How can a small helical protein cover a surface where aromatic rings lie among charged side chains, without burying a charge that has no partner? This is the problem posed by a site on ribosomal silencing factor RsfS from Mycoplasmatota.

Target sequence: MKKLNKIVEALENLKVKDLAVYDFEKTSPFYDYFVICTTNERQGSAAINHLKKALEAEEIRHIEGKGGSWVLIDCHEVIVHLFTEEDRQYYAFDKRLMDVKRVK

Starting minibinder, 88 residues: NAEEKENITKFLYKFIGIVQKAEKNGASKKEIRKIVKKELKKLAKMSKRAKKWAEGTLEAVEEELKNEEFEFERVWPLITLIQWQALY

Here is the predicted structure of the unmutated complex.
Amino acid sequence: MKKLNKIVEALENLKVKDLAVYDFEKTSPFYDYFVICTTNERQGSAAINHLKKALEAEEIRHIEGKGGSWVLIDCHEVIVHLFTEEDRQYYAFDKRLMDVKRVK
Amino acid sequence: NAEEKENITKFLYKFIGIVQKAEKNGASKKEIRKIVKKELKKLAKMSKRAKKWAEGTLEAVEEELKNEEFEFERVWPLITLIQWQALY
């Protein structure tokens, strides 16, 4: 919970669009939460830096897609997905996760 | 268990990297299919959950291979969600 709050706070400070938090309620063995935001490329790069400052190094396991239109930041139990507007519509994670509890 | 989950997750990121590298090196659709099948067979042996995840991932890759140009970038964002869907 503390890690999730730090992540959301860092992303909100960047004024990202349409921030959503999905709680898998322990039904996934791999992660507990997805945090999904709409960003442009500049905001995506800034988000990586903000999360590195907000979290300890070991709290970030992997970053995939640096500089792209989709960025994944694996914070162990919290997975952050940053999409451009176009990619967010294309992949439709919000629709695919319609059965998952949305808590923000 | 926690160790199994960590090993499967690490395999995911290794798998993404392998396919991306092949794509950058100009691999054909046939070569990418071979690489994907080879690596996903390794994943499928790790557990029942990993087998389901490998099957779902292969399906997503095969669907992208139907496009005129293969772009792995269109597939790999869905791979993280496929892990969850394979359980349900």

All structures and binding outcomes here are computed, and none has been checked by experiment. Each variant is compared with its parent, the best design so far. Mutations are always in the binder, and target residues are identified as such.

Problem: The starting design has no reliably modelled placement on the target, so R74 and L87 in helix 4 have no assignable contacts. How does R74E+L87F fare?

Solution: Predicted binding is weaker, and the parent stays. The variant also lacks a reliable placement, so contacts cannot explain the difference.

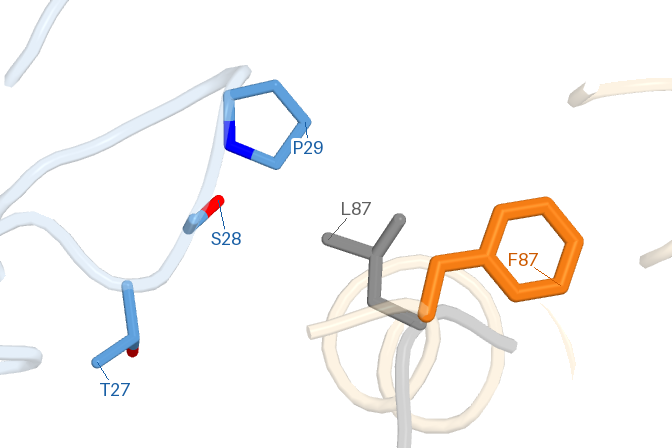
L87F near target T27, S28 and P29, with the old side chain gray, the new one orange and target residues blue. Here and below, any dashes link polar atoms that lie close in one sampled model; the description keeps to bonds found in a majority of the models.

Problem: K5A shortens a lysine in helix 1, likewise without assignable contacts. What follows?

Solution: The variant is predicted to bind better and becomes the parent. A5 rests against target P29 and F30. A methyl group probably suits this nonpolar loop better than a long, charged chain does.

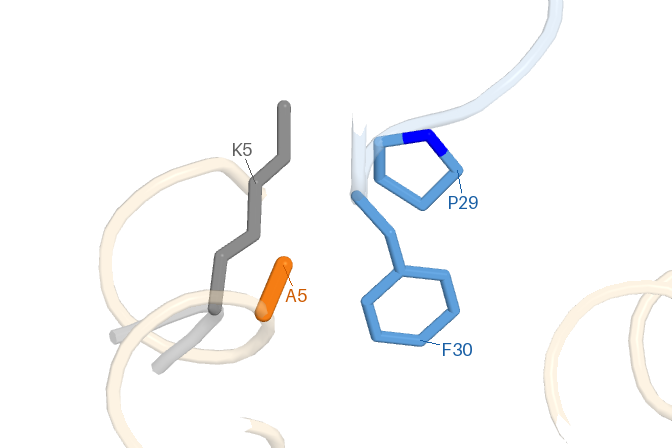
K5A beside target P29 and F30.

Problem: W76 in helix 4 touches target E64, G65 and L72, while the terminal Y88 has no lasting contact. What does W76I+Y88Q do?

Solution: Predicted binding is far stronger, and both mutations are carried forward. I76 meets target W70, and Q88 remains free. Binder P77 gains target Y91, although binder T80 loses a hydrogen bond to target H81. The smaller residue at 76 may let the helix settle better, but this pair alone cannot separate the two mutations.

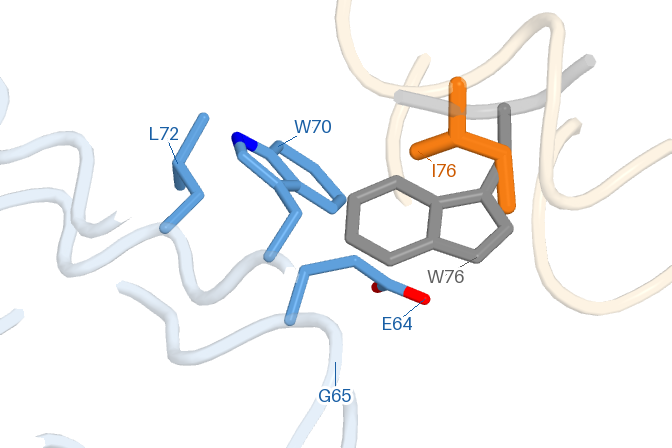
W76I with target E64, G65, W70 and L72.

Problem: T9 in helix 1 lies against target R61. How does T9K compare?

Solution: It is predicted to bind worse and is dropped. K9 forms a salt bridge with target D74, hydrogen bonds to the backbone of target F30 and H76, and touches target F30 and R61. Its positive charge also sits close to that arginine, and repulsion may outweigh the added contacts.

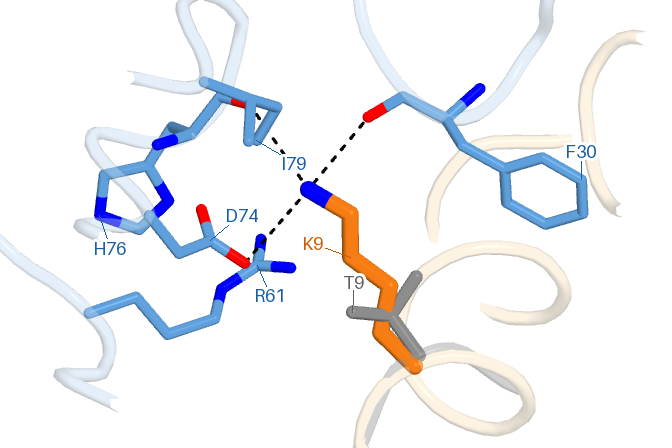
T9K among target F30, R61, D74, H76 and I79.

Problem: W53 in helix 3 makes no consistent contact with the target. What is the effect of W53I?

Solution: Much stronger predicted binding makes this the new parent. I53 reaches target F30. Binder E73, I76 and T80 gain contacts with target W70, E64 and F34 respectively, while binder Y13 and T80 leave target L72. Replacing the bulky ring with a compact hydrophobic group seems to reseat the binder across the site.

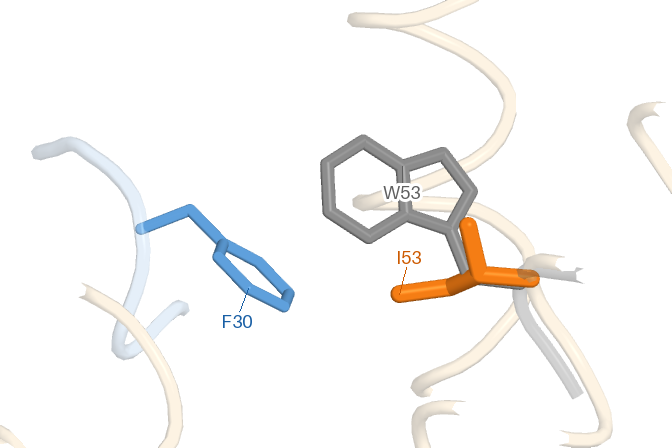
W53I next to target F30.

Problem: P77 in helix 4 nestles among target W70, F83 and Y91. What happens with P77H?

Solution: Predicted binding is far weaker, so proline stays. H77 touches the same rings, but binder E73 stops packing against target W70, and binder R74 trades its backbone hydrogen bond to target Y91 for a packing contact. The larger, more polar histidine probably nudges the helix out of position.

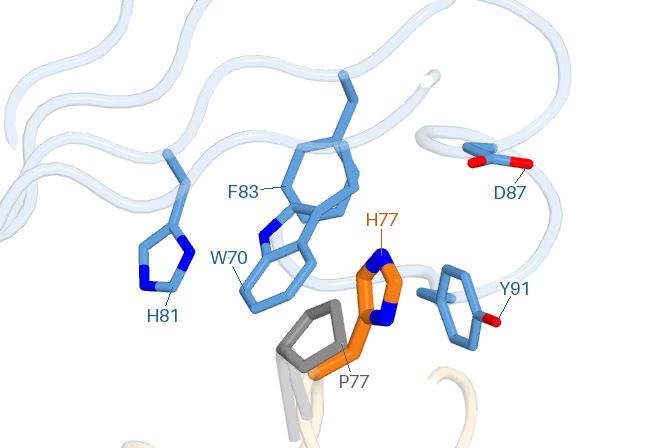
P77H with target W70, H81, F83, D87 and Y91.

Problem: R49 and I53, both in helix 3, touch target F30. How does R49I+I53L rank?

Solution: Predicted binding is about the same, and the parent is kept. I49 still touches target F30, L53 loses steady contact, and binder L87 picks up that ring. Direct contact from position 53 thus appears dispensable, at least in this combination.

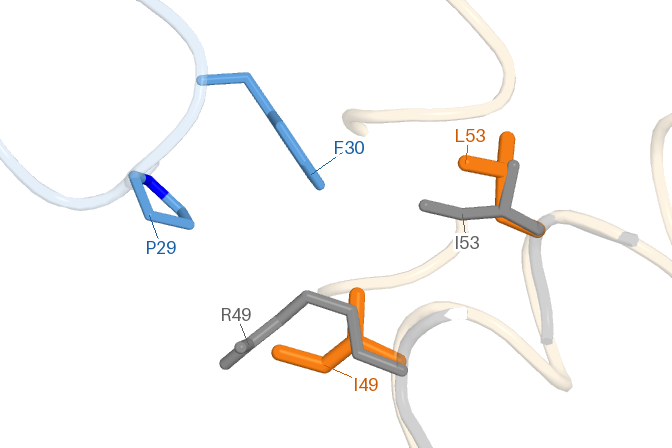
R49I+I53L near target P29 and F30.

Problem: Q20 in helix 1 hydrogen bonds to target E64. E73 in helix 4 packs against target W70 and shares a backbone hydrogen bond with it. What comes of Q20K+E73S?

Solution: The variant is predicted to bind about as well as the parent, which stays. K20 forms a salt bridge with target E64, and S73 keeps only the backbone bond. The changes may each be minor, or they may cancel.

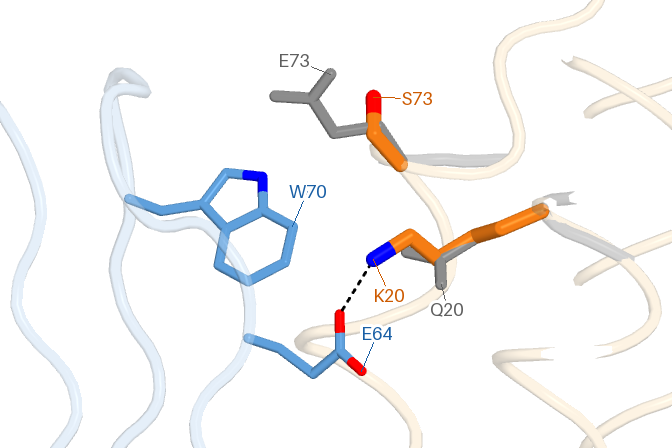
Q20K+E73S with target E64 and W70.

Problem: T9 touches target R61, and R74 has a backbone hydrogen bond with target Y91. What does T9D+R74F do?

Solution: It is predicted to bind far worse and is set aside. An aspartate near an arginine might seem attractive, but the binder no longer has a dependable placement. There are no contacts to interpret, and neither mutation can be blamed alone.

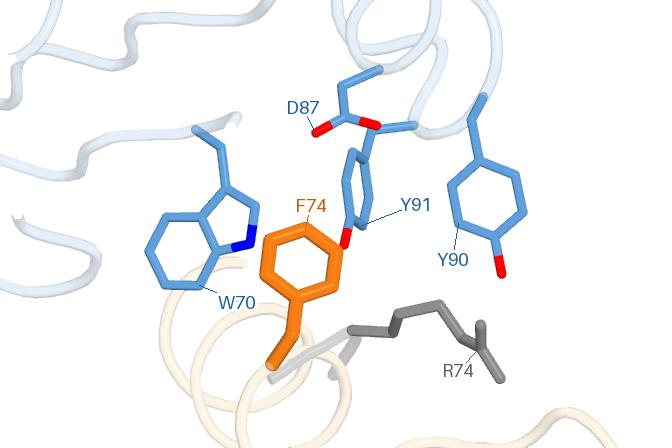
R74F, with the variant overlaid on the parent's pose, near target W70, D87, Y90 and Y91.

Problem: E73N removes a charge from a residue that packs and hydrogen bonds with target W70. How does it fare?

Solution: Predicted binding is essentially unchanged, and E73 is retained. N73 keeps both interactions, which suggests that they do not need a negative charge.

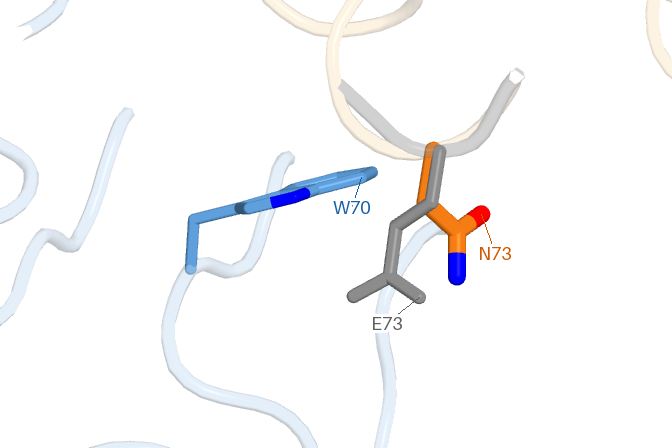
E73N beside target W70.

Problem: L81 in helix 4 leans on target F93, R96 and L97, a helical part of the site. What follows from L81F?

Solution: The variant is level with the parent in predicted binding and does not replace it. F81 keeps the same partners, while binder T80 gains target L72 and binder W84 loses target L97. This patch seems to accept a ring without rewarding it.

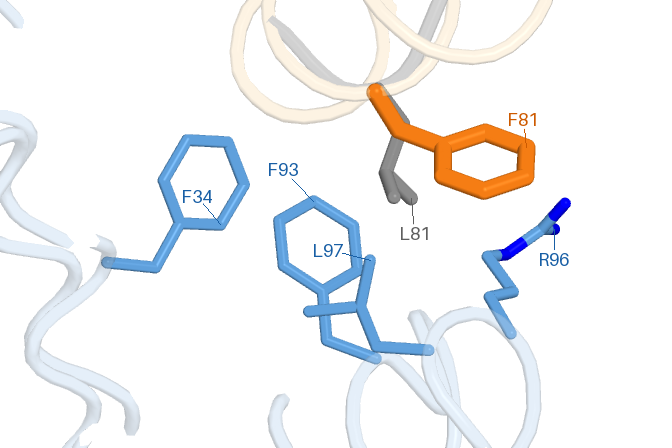
L81F with target F34, F93, R96 and L97.

Problem: I53 contacts target F30. What happens when I53T puts a smaller, polar branched residue there?

Solution: Predicted binding is weaker, so isoleucine stays. T53 only grazes target F30. Binder E73 and I76 lose their packing against target W70 and E64 respectively, while binder Y13 gains target L72 and binder R49 gains target P29. Since leucine is tolerated without touching the target, a medium-sized hydrophobic residue here may matter mainly for how the binder's helices sit.

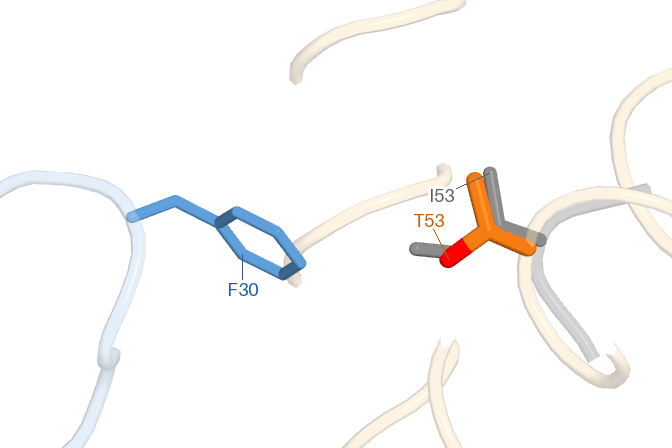
I53T next to target F30.

Problem: Q83 in helix 4 lies against target F30 and Y31. How does Q83L compare?

Solution: The variant is predicted to bind much worse and is not kept. L83 touches the same rings, so local contacts do not explain the drop. Further away, binder P77 shifts from target F83 to F93, and binder E73 and I76 lose packing against target W70 and E64, which suggests a displaced helix.

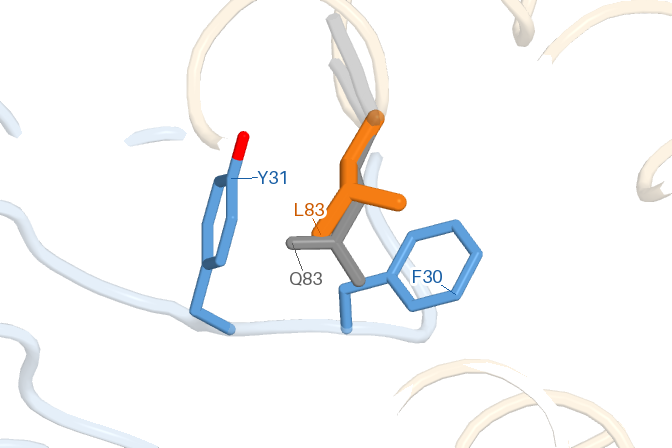
Q83L beside target F30 and Y31.

Problem: V36 in helix 2 has no regular partner on the target, and R49 touches target F30. What does V36A+R49L do?

Solution: Little changes in predicted binding, and the parent stands. L49 keeps target F30, which binder L87 now touches too, and binder W84 moves from target Y31 and L97 to S28. Arginine, isoleucine and leucine may all offer adequate nonpolar surface at position 49.

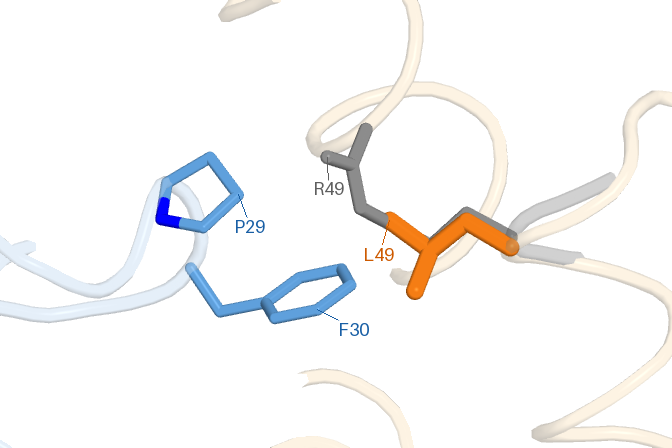
R49L near target P29 and F30.

Problem: L81Y places a phenol where leucine meets target F93, R96 and L97. What is the result?

Solution: Predicted binding is comparable, and leucine is retained. Y81 keeps those contacts, while binder W84 exchanges packing against target Y31 and L97 for T27 and S28. As with phenylalanine, there appears to be room for extra bulk but no net benefit.

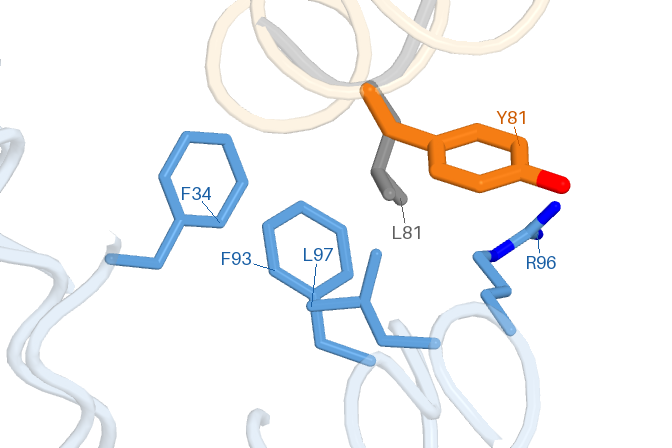
L81Y with target F34, F93, R96 and L97.

Problem: I76 sits against target E64 and W70. How does I76W, made on its own, rank?

Solution: Predicted binding is far weaker, and the parent stays. W76 returns to target E64, G65 and L72, and binder I16 gains target E64. However, binder P77 loses target F83 and Y91, and binder E73 no longer packs against target W70. This variant isolates position 76, where tryptophan probably props the helix away from the aromatic cluster.

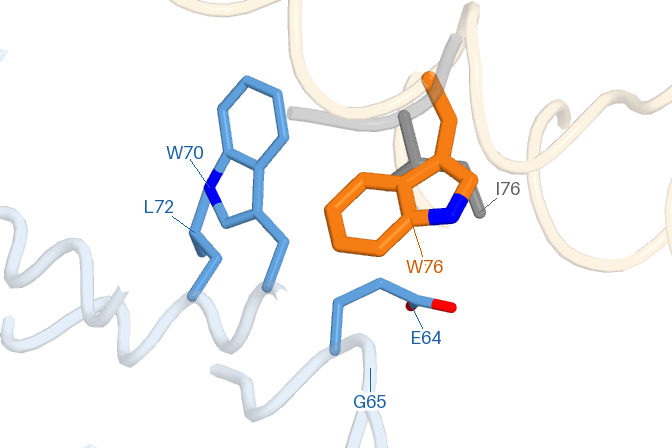
I76W with target E64, G65, W70 and L72.

Problem: R74 has its backbone hydrogen bond with target Y91, and P77 touches target W70, F83 and Y91. What comes of R74L+P77L?

Solution: The pair is predicted to bind far worse and is discarded. No trustworthy placement remains. Losing the proline's fit is a plausible cause, given P77H, but R74L may contribute too.

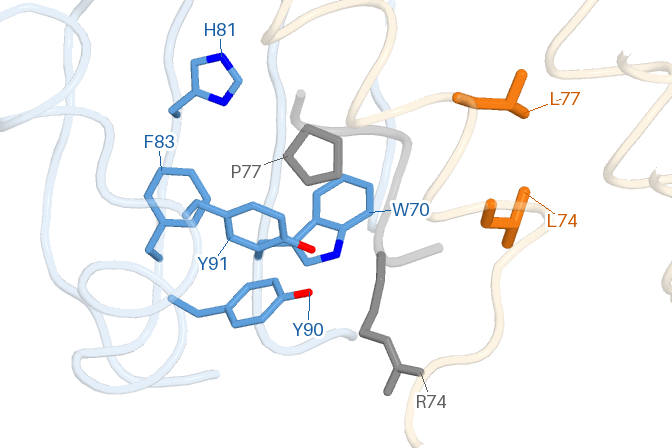
R74L+P77L overlaid on the parent's pose, with target W70, H81, F83, Y90 and Y91.

The best design overall is K5A+W53I+W76I+Y88Q, which is predicted to bind far better than the start and has a confidently modelled interface.

Final sequence: NAEEAENITKFLYKFIGIVQKAEKNGASKKEIRKIVKKELKKLAKMSKRAKKIAEGTLEAVEEELKNEEFEFERVIPLITLIQWQALQ

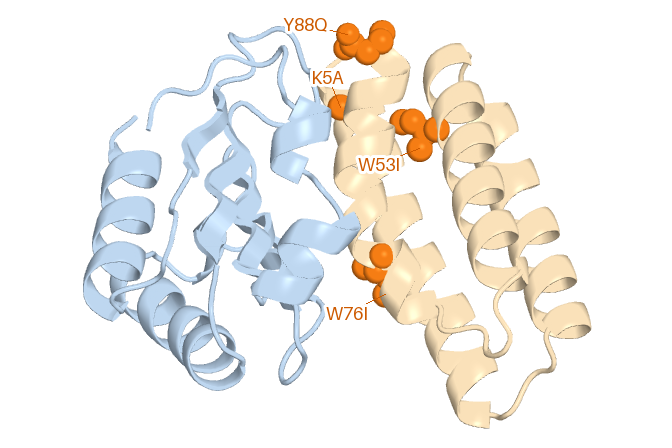
The final complex, with the target pale blue, the binder pale orange and the side chains that differ from the start as orange spheres.

The predictions favor a binder that lays helix 4 closely across the target's aromatic residues. Isoleucine at 76 and proline at 77 fit the cluster of target W70, F83 and Y91. Further along, binder T80 hydrogen bonds to target H81, and binder W84 covers target F24, Y31, L97 and V100, although neither position is varied here. Glutamine is favored over leucine at 83, whereas 81 accepts leucine, phenylalanine or tyrosine, and 73 accepts several polar residues.

Around target P29 and F30, the models prefer a small residue at binder position 5 and a medium-sized aliphatic one at 53, with more freedom at 49. Neutral threonine is the best residue tried at 9, beside target R61. The predictions argue against tryptophan at 53 or 76, threonine at 53, histidine at 77 and lysine at 5 or 9. Keeping binder R74 is prudent, though it is only ever changed alongside another residue.